# Reading a minibinder's interface with a response regulator

The target is a response regulator transcription factor.

Target sequence: MQIKVAITDDHLLVINGIRTMLAPYAHIAVVYHTTDPEQLLPALADTGAQVLLLDIQMPGMDGIELCKQVVKHYPDIKVIALSSFMETHYIKQMLRNGAVGYLLKNTDPETMLAAIEKVYEGEQFLDDSLKQSLLNEVLSGQRSSNYEIPLTRREKEILKLIAEEHSNQEIADMLYISLRTVETHRLNLTQKLAVKNTAGLVKEAIKRGLLE

Starting binder sequence: SAAEERRRAREALREAFLARAEPLLARLILVEEELRDDAIEEADAGDESEERRRERRRRRREYEAEERRLVKQLEQLAKEYQEALEKLEREQQ

Here is the predicted structure of the unmutated complex.
């Protein structure tokens, strides 16, 4: 039995490269491809596709939203995201929205085949370089470059001044607010950023690039 | 050859480590995205009740606890992998 694959990418050369890459494998059949993402959802029902290779970086179309729509309307189709670059934010968003695999477009044929076979069998596939990159973020303590709790403009100003080692009174004077207001902002920042003390706030400011 | 056997042994350890790490990474990604969504919702929250605010903080703490557990598990896996690599190097001498 053949695994039926659909491909969407706005570059025909990428689609043809993938078809050439998969051609030696008799148990894989590319049953549909399109360069126009708007055609994808209406067409998928008639293709019998079981695995979709979905380009996340198509002009005029949000690949994350398209993945979400495919999973919603075709819950049995296994979506593998394709990307030209290792963009951890896009990878995380694709996986959250139902993609079960992620590949770089320049991957080799054996890796492409393994990804297709693994997701067809109901497993996830992350490219080894992606797994290593995510592990390095976790193990080095440099997590959250793609996960940041948003701060208001005022909160950023106060966090920057704290990291520049200004006292609460100095901050109050610089921003024309009361000392009590500064203390309230500092407490709210520690709670919002889940840190215990000023050293934690300084670490967050540095991580967010607020110091020049 | 012996060099090829050493290379295969190192590769097998790496593959086993990455395979064990993968489900933890996948879950960690989802947990971190939930925490991001919670922070966005909190920043945009206007006039919400105290009970709803308490419920939001409780859910966030649960995800934060899960995040810490997943990181600890990944750290332990990485430690085990490094120890296995060191043992393999000693046995090949």
């Amino acid at each position: 039995m053949q695994i039926k694959v659909a491909i969407t990418d706005d570059h025909l050369l990428v689609i043809n490269g993938i078809r050439t890459m998969l051609a030696p494998y008799a148990h894989i059949a590319v049953v549909y491809h399109t360069t126009d993402p708007e055609q994808l959802l209406p067409a998928l029902a008639d293709t019998g596709a079981q695995v979709l290779l979905l380009d996340i970086q198509m002009p005029g179309m949000d690949g994350i939203e398209l993945c979400k729509q495919v999973v919603k309307h075709y819950p049995d189709i296994k979506v593998i995201a394709l990307s030209s670059f290792m963009e951890t934010h896009y990878i995380k968003q694709m996986l959250r929205n139902g993609a079960v695999g992620y590949l770089l477009k320049n991957t080799d044929p054996e890796t492409m085949l393994a990804a297709i076979e693994k997701v067809y069998e109901g497993e996830q596939f992350l490219d080894d370089s992606l797994k290593q990159s995510l592990l390095n973020e976790v193990l080095s303590g440099q997590r959250s470059s793609n996960y940041e709790i948003p701060l208001t403009r005022r909160e950023k100003e106060i966090l920057k001044l704290i990291a520049e080692e200004h006292s609460n009174q100095e901050i109050a004077d610089m921003l024309y607010i009361s000392l009590r207001t500064v203390e309230t902002h500092r407490l709210n920042l520690t709670q919002k950023l889940a840190v215990k003390n000023t050293a934690g706030l300084v670490k967050e400011a540095i991580k967010r690039g607020l110091l020049e | 050859s012996a060099a090829e056997e050493r290379r295969r042994a190192r590769e097998a350890l790496r593959e086993a480590f990455l395979a064990r790490a993968e489900p933890l990474l996948a879950r960690l990604i989802l947990v971190e995205e939930e925490l991001r969504d919670d922070a966005i919702e909190e920043a945009d929250a206007g006039d919400e009740s105290e009970e709803r605010r308490r419920e939001r903080r409780r859910r966030r703490r649960e995800y934060e606890a899960e995040e810490r557990r997943l990181v600890k598990q990944l750290e332990q896996l990485a430690k085990e992998y490094q120890e296995a690599l060191e043992k393999l190097e000693r046995e090949q001498q």

Every structure here is computed rather than measured, as is every verdict on whether a substitution strengthens, weakens or preserves binding.

## The middle of helix 1

Problem: Binder Ala26, on helix 1, only grazes target Gln124. Would A26N hurt the binder's grip?

Solution: No, binding is predicted to hold steady. Asn26 brushes target Gln124 and Leu126 without settling against either, so a small polar side chain seems to add little. The starting sequence remains the working design.

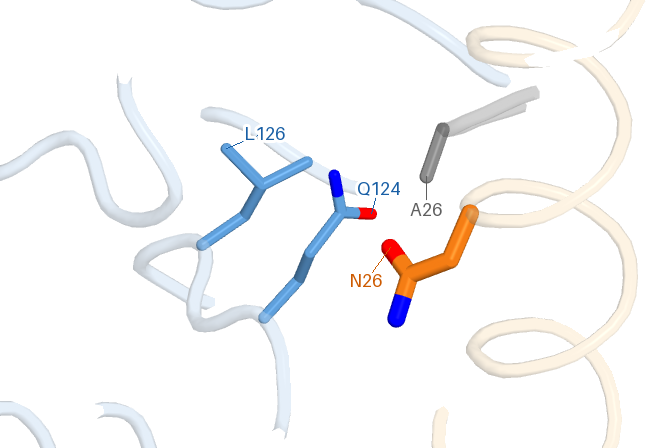
A26N beside target Gln124 and Leu126, with the old side chain in gray, the new one in orange and target residues in blue. These views use one predicted model apiece and draw its polar contacts as dashes; only those that persist from model to model count as bonds in the text.

Problem: Binder Ile29 rests against target Lys92 and Leu95. Is I29Q likely to gain or lose affinity?

Solution: Likely neither; predicted affinity holds, and Ile29 stays. The binder adopts a different pose, with Gln29 skimming target Phe85 and Glu87, so the tie does not show that glutamine can do isoleucine's job.

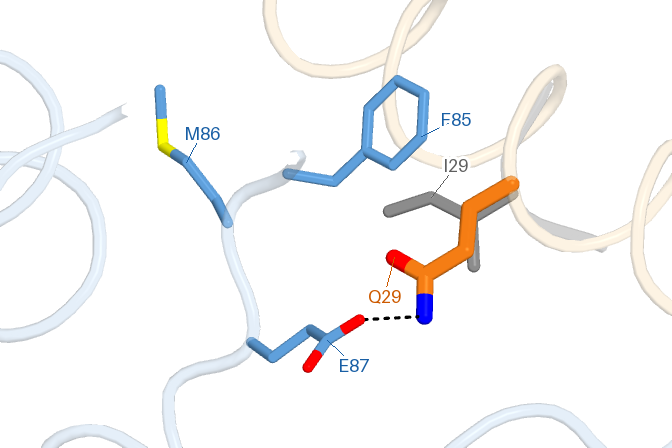
I29Q with target Phe85, Met86 and Glu87.

Problem: Binder Leu25 nestles among target Lys131, Leu134 and Leu135. What happens to binding with L25E?

Solution: Predicted binding deteriorates, and the variant cannot be placed reliably on the target. Burying a carboxylate against two leucines is probably too costly, even with a lysine nearby. Leu25 stays.

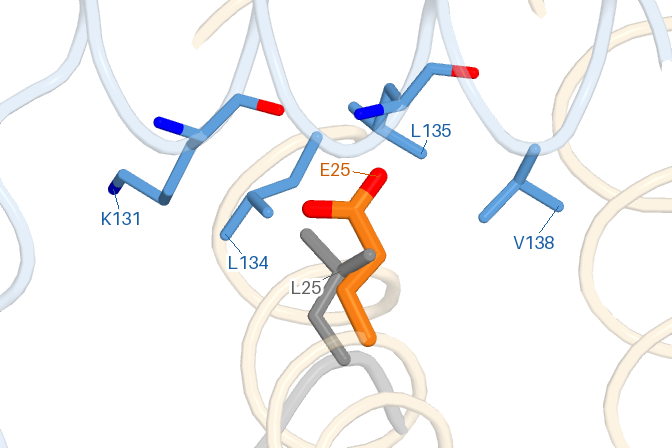
L25E laid onto the earlier pose, with target Lys131, Leu134, Leu135 and Val138.

## Along the face of helix 1

Problem: Binder Arg36 lies against target Tyr147. Would you call the R36A variant a stronger or weaker binder?

Solution: Neither; it is modelled as comparable and is not kept. Ala36 has no lasting contact with the target, which suggests that the arginine's contact is dispensable.

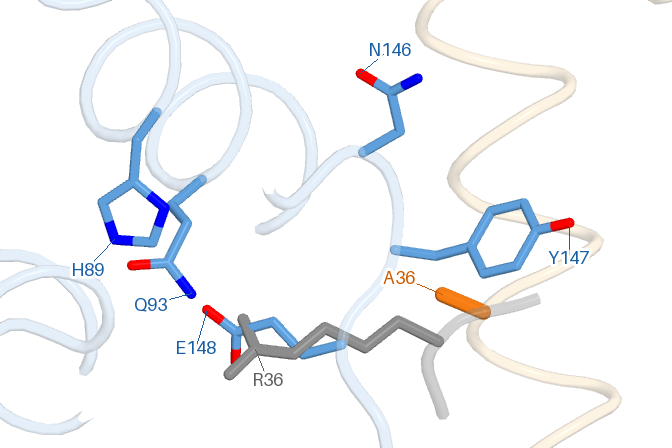
R36A near target Asn146, Tyr147 and Glu148.

Problem: Binder Leu18 leans on target Asp128 and Lys131. True or false: would L18D outperform the working design?

Solution: False, it is predicted to underperform, and no dependable pose emerges. Leucine can cover the carbon portions of these charged residues, whereas aspartate likely gives up that cover and repels target Asp128. Leu18 stays.

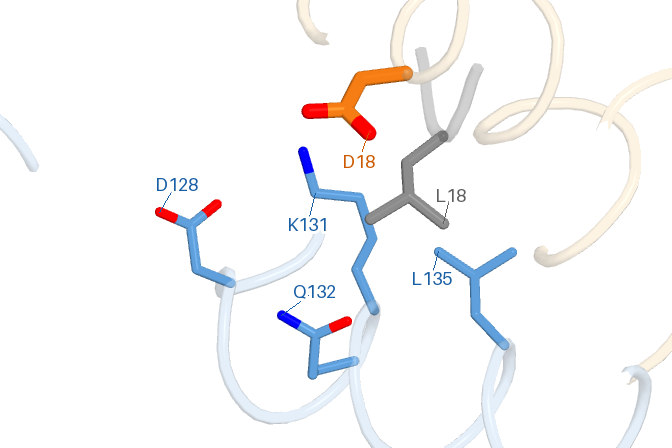
L18D with target Asp128, Lys131, Gln132 and Leu135.

Problem: Binder Asp37 forms a salt bridge with target Arg96. Would D37Q loosen the binder's hold?

Solution: No, computed binding is about the same, and the working design is unchanged. Gln37 finds no steady partner. The bridge may be worth little, as is common for ion pairs that compete with water.

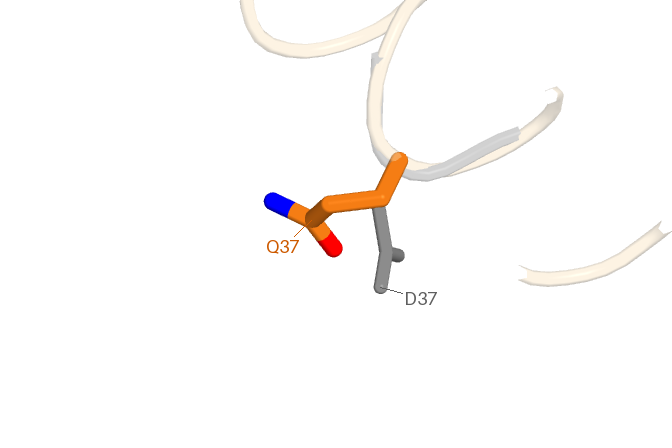
D37Q, with no target residue close enough to draw.

Problem: Binder Glu22 touches target Leu126 and Lys131, hydrogen bonding to the leucine's backbone and pairing with the lysine's charge. Is E22S likely to gain or lose affinity?

Solution: Affinity is expected to hold. Ser22 hydrogen bonds to target Lys131 in a shifted pose, where binder Leu28 reaches target Val138 and several other contacts lapse. The gains may offset the losses. Glu22 stays.

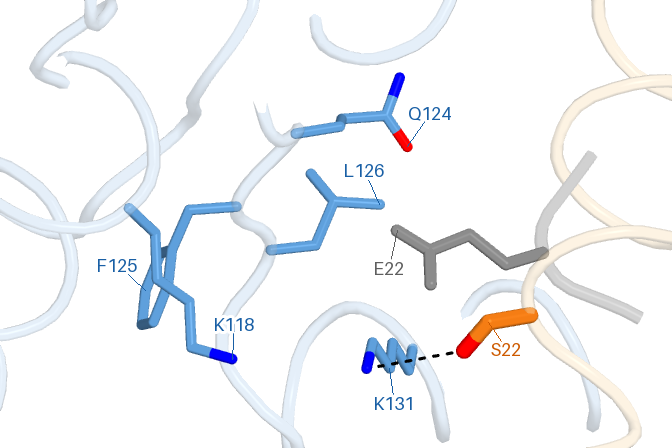
E22S with target Gln124, Phe125, Leu126 and Lys131.

Problem: Binder Phe17 sits against target Leu135. What happens to binding when the binder carries F17Y?

Solution: Predicted binding improves, and F17Y enters the working design. Tyr17 still lies on target Leu135. Binder Leu28 picks up target Val138, while binder Glu22 lets go of target Leu126. The added hydroxyl has no evident partner, and the Leu28 contact also appears in variants that tie, so the contacts do not explain the gain.

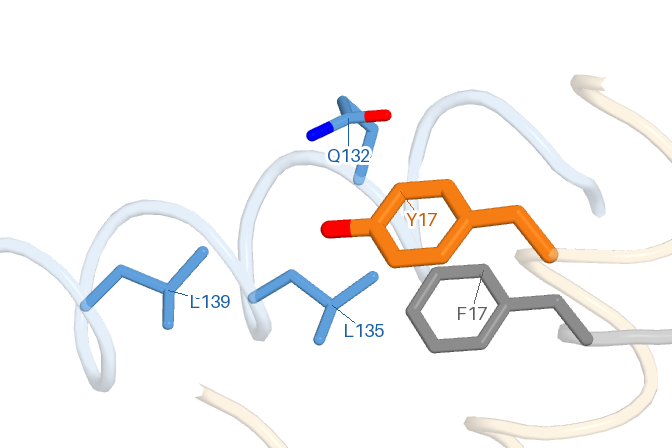
F17Y with target Gln132, Leu135 and Leu139.

## The glutamates of helix 1 and the target loop

Problem: In the working design, binder Glu32 forms a salt bridge with target Lys92. Would E32W make a stronger or weaker binder?

Solution: Weaker, by prediction, so it is set aside. Trp32 lies against target Lys92 and Val138, and binder Leu28 loses its own contact with that valine. The large ring seems to displace existing packing while removing a polar group from a charged neighbourhood.

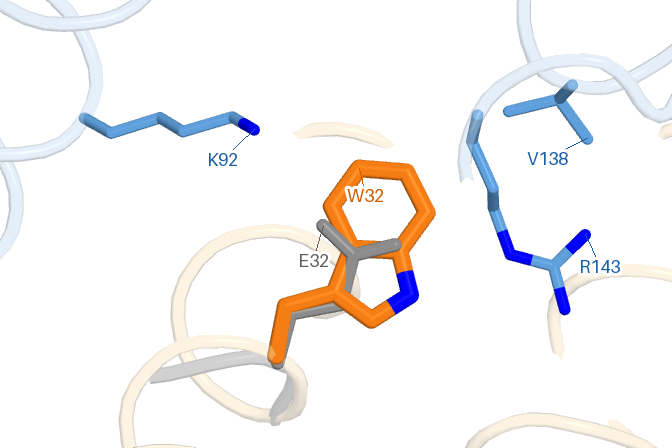
E32W with target Lys92, Val138 and Arg143.

Problem: The next step changes the same binder glutamate, still paired with target Lys92. True or false: would E32A beat the working design?

Solution: False, it is computed to bind less well. Ala32 keeps no regular target contact, and the pose changes. Since both a large and a small nonpolar residue lose ground, this position may prefer a polar side chain with some reach. Glu32 stays.

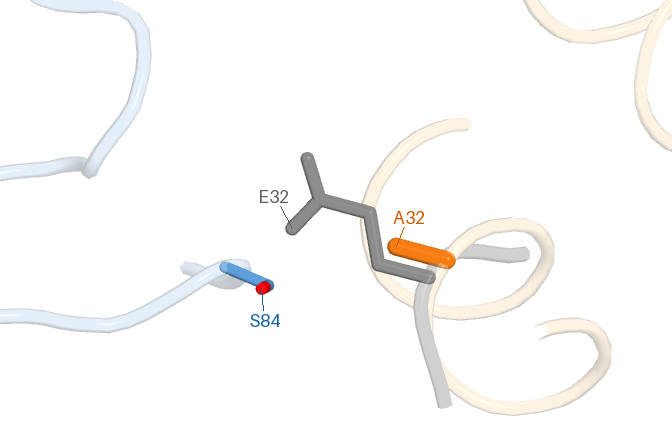
E32A with target Ser84.

Problem: Binder Glu5, near the start of helix 1, has no steady contact with the target. Would E5L hurt the grip?

Solution: No, modelled binding holds steady. Leu5 is equally out of touch, and a hydrophobic side chain presumably cannot help with nothing to rest on. It is not carried forward.

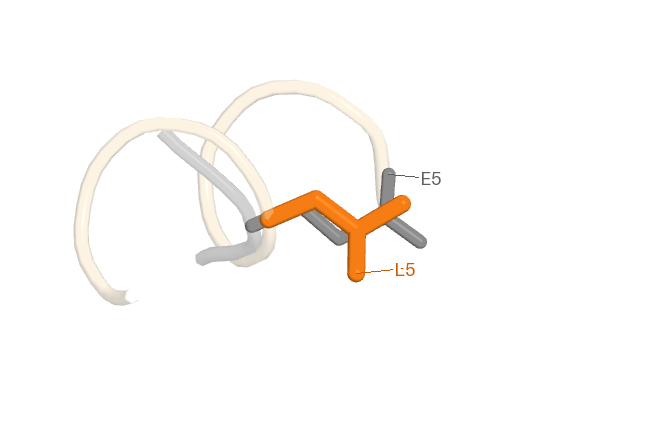
E5L, with no target residue within drawing distance.

Problem: Binder Glu33 lies along target Arg96 and forms a salt bridge with it. Should E33L gain or lose affinity?

Solution: Likely neither; the prediction is level, and Glu33 stays. Leu33 still lies against the arginine, while binder Glu22 regains its hydrogen bond to the target Leu126 backbone and binder Ile29 reaches target Leu134. The charge at position 33 appears unnecessary.

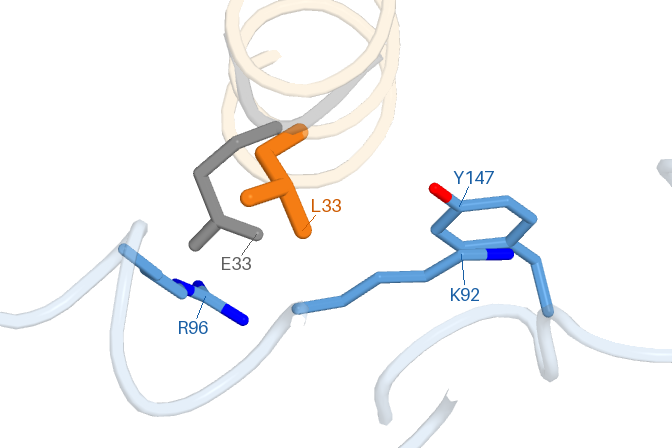
E33L with target Lys92, Arg96 and Tyr147.

Problem: Binder Ala26 still makes only glancing contact with Gln124, in a target loop. What happens to binding with A26I?

Solution: Binding is predicted to improve, and the working design becomes F17Y+A26I. Ile26 fits against target Gln124 and Leu126. Binder Glu22 also recovers its backbone hydrogen bond, and binder Ile29 meets target Leu134, but both happen without benefit in E33L. The likelier cause is that a branched hydrophobic side chain fills space that alanine and polar asparagine leave unused.

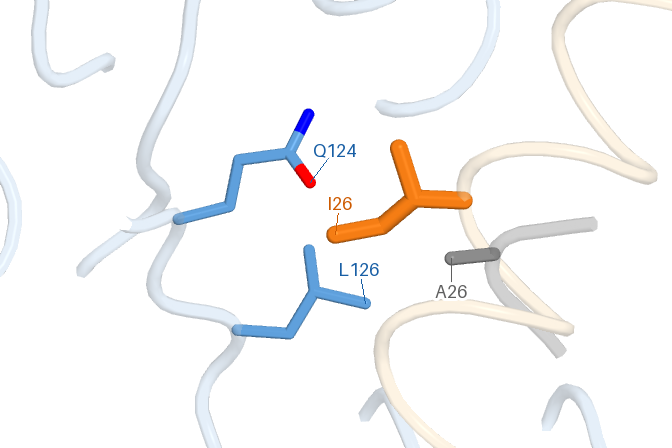
A26I with target Gln124 and Leu126.

Problem: Binder Glu32 now makes its salt bridge with target Arg143. Would you call the E32Q variant stronger or weaker?

Solution: Neither; predicted binding is comparable, and Glu32 stays. The pose shifts, Gln32 has no consistent partner, and binder Glu67 also loses its bridge to target Arg143. Length and polarity may therefore matter more than charge at position 32, although alanine and tryptophan are judged against an earlier working design.

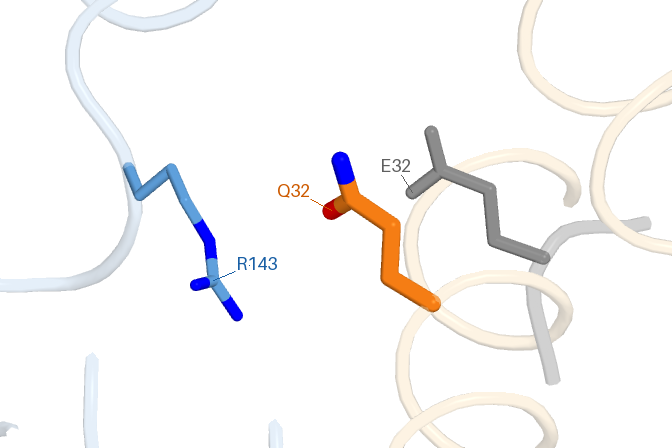
E32Q with target Arg143.

## From target Leu135 to the far end of helix 1

Problem: Binder Ala21 sits directly against target Leu135. True or false: would A21W outperform the working design?

Solution: False, it is predicted to bind far worse. Trp21 still touches target Leu135, and Leu74 on binder helix 2 joins it, but binder Tyr17 loses that contact. The indole is probably too large for a space that suits a methyl group, and disturbs the packing around it. Ala21 stays.

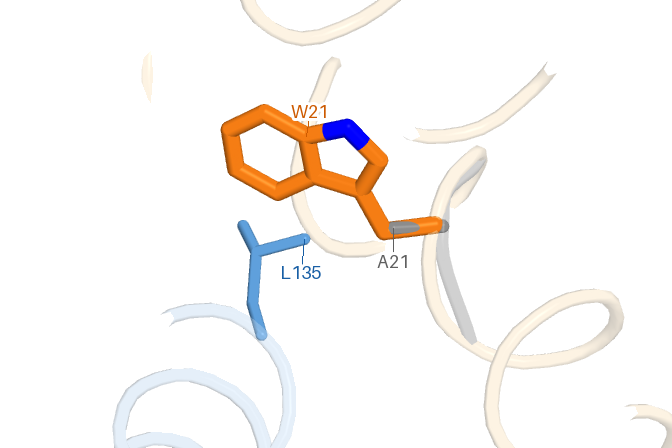
A21W with target Leu135.

Problem: In the working design, binder Arg36 just brushes target Glu148. Would R36Q weaken the binder's hold?

Solution: No, binding is expected to stay level, and the substitution is not kept. Gln36 makes no persistent contact. Together with the alanine result, this suggests that position 36 contributes little.

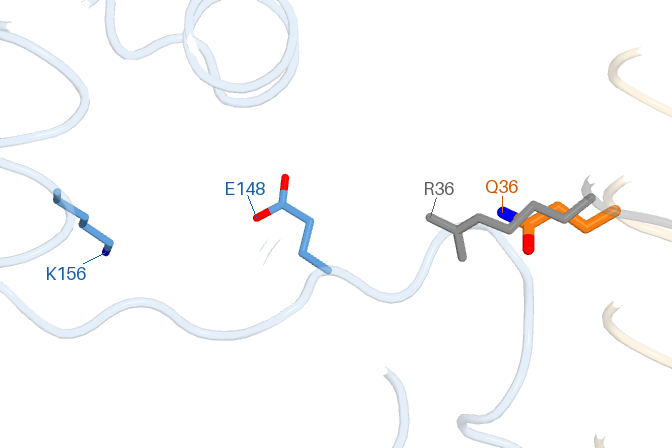
R36Q with target Glu148 and Lys156.

Problem: Binder Glu33 rests against target Arg96. Is E33G likely to gain or lose affinity?

Solution: It is predicted to gain, making the working design F17Y+A26I+E33G. Gly33 hardly touches target Arg96, and binder Asp37 loses its bridge to it. Binder Ile29, however, now presses against that arginine and hydrogen bonds to it through its own backbone. Glycine usually costs helix stability, but here it may open a path for the arginine that glutamate and leucine both obstruct.

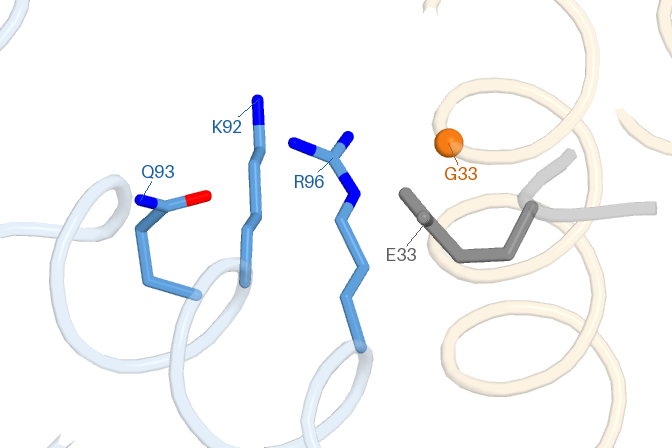
E33G with target Lys92, Gln93 and Arg96.

Problem: Binder Ala39, late in helix 1, has no lasting target contact. What happens to binding with A39L?

Solution: Computed binding stays level, and Ala39 is retained. Binder Leu30 picks up target Arg96, but Leu39 itself finds no regular partner, probably because it lies outside the binding face.

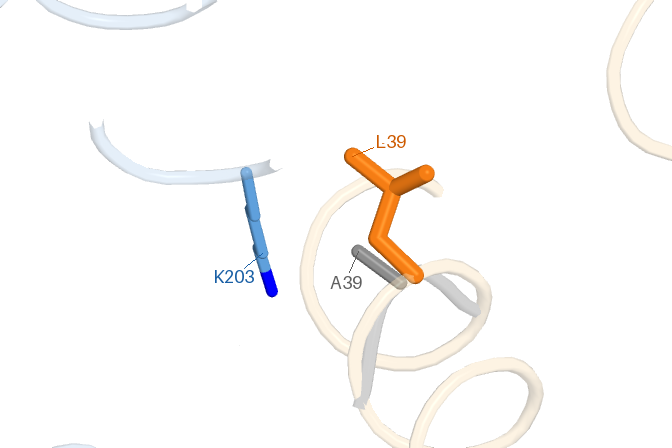
A39L with target Lys203.

## The whole interface

The best design of the series is F17Y+A26I+E33G. It is predicted to bind far better than the start, and its interface is modelled with confidence.

Final binder sequence: SAAEERRRAREALREAYLARAEPLLIRLILVEGELRDDAIEEADAGDESEERRRERRRRRREYEAEERRLVKQLEQLAKEYQEALEKLEREQQ

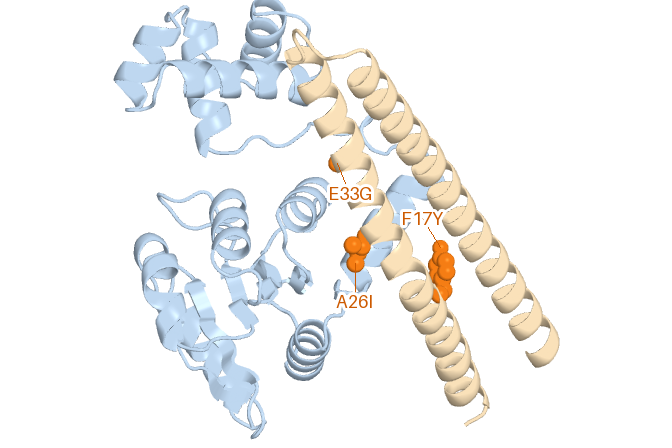
The final complex, with the target in pale blue, the binder in pale orange and the side chains that differ from the start as orange spheres.

The predictions favor a hydrophobic stripe on binder helix 1, laid along target Lys131, Leu134 and Leu135. In the binder, this means leucines at 18 and 25, a small alanine at 21, and tyrosine in preference to phenylalanine at 17. Binder Leu28 and the helix 2 residues Val71, Leu74 and Ala78 extend the stripe over target Val138 and Leu139, though no step tests them directly.

Beside the stripe, the predictions favor a larger hydrophobic residue at binder position 26, where isoleucine meets target Leu95, Gln124 and Leu126. They also favor glycine at 33, apparently to let target Arg96 reach binder Ile29, and a long polar side chain at 32, where the final glutamate pairs with target Arg96 and Arg143.

What the predictions disfavor in the binder is an acidic residue at 18 or 25, alanine or tryptophan at 32, and above all tryptophan's bulk at 21. Individual salt bridges from binder positions 22, 33 and 37 appear replaceable, and leucines added away from the interface, at 5 or 39, bring no predicted gain.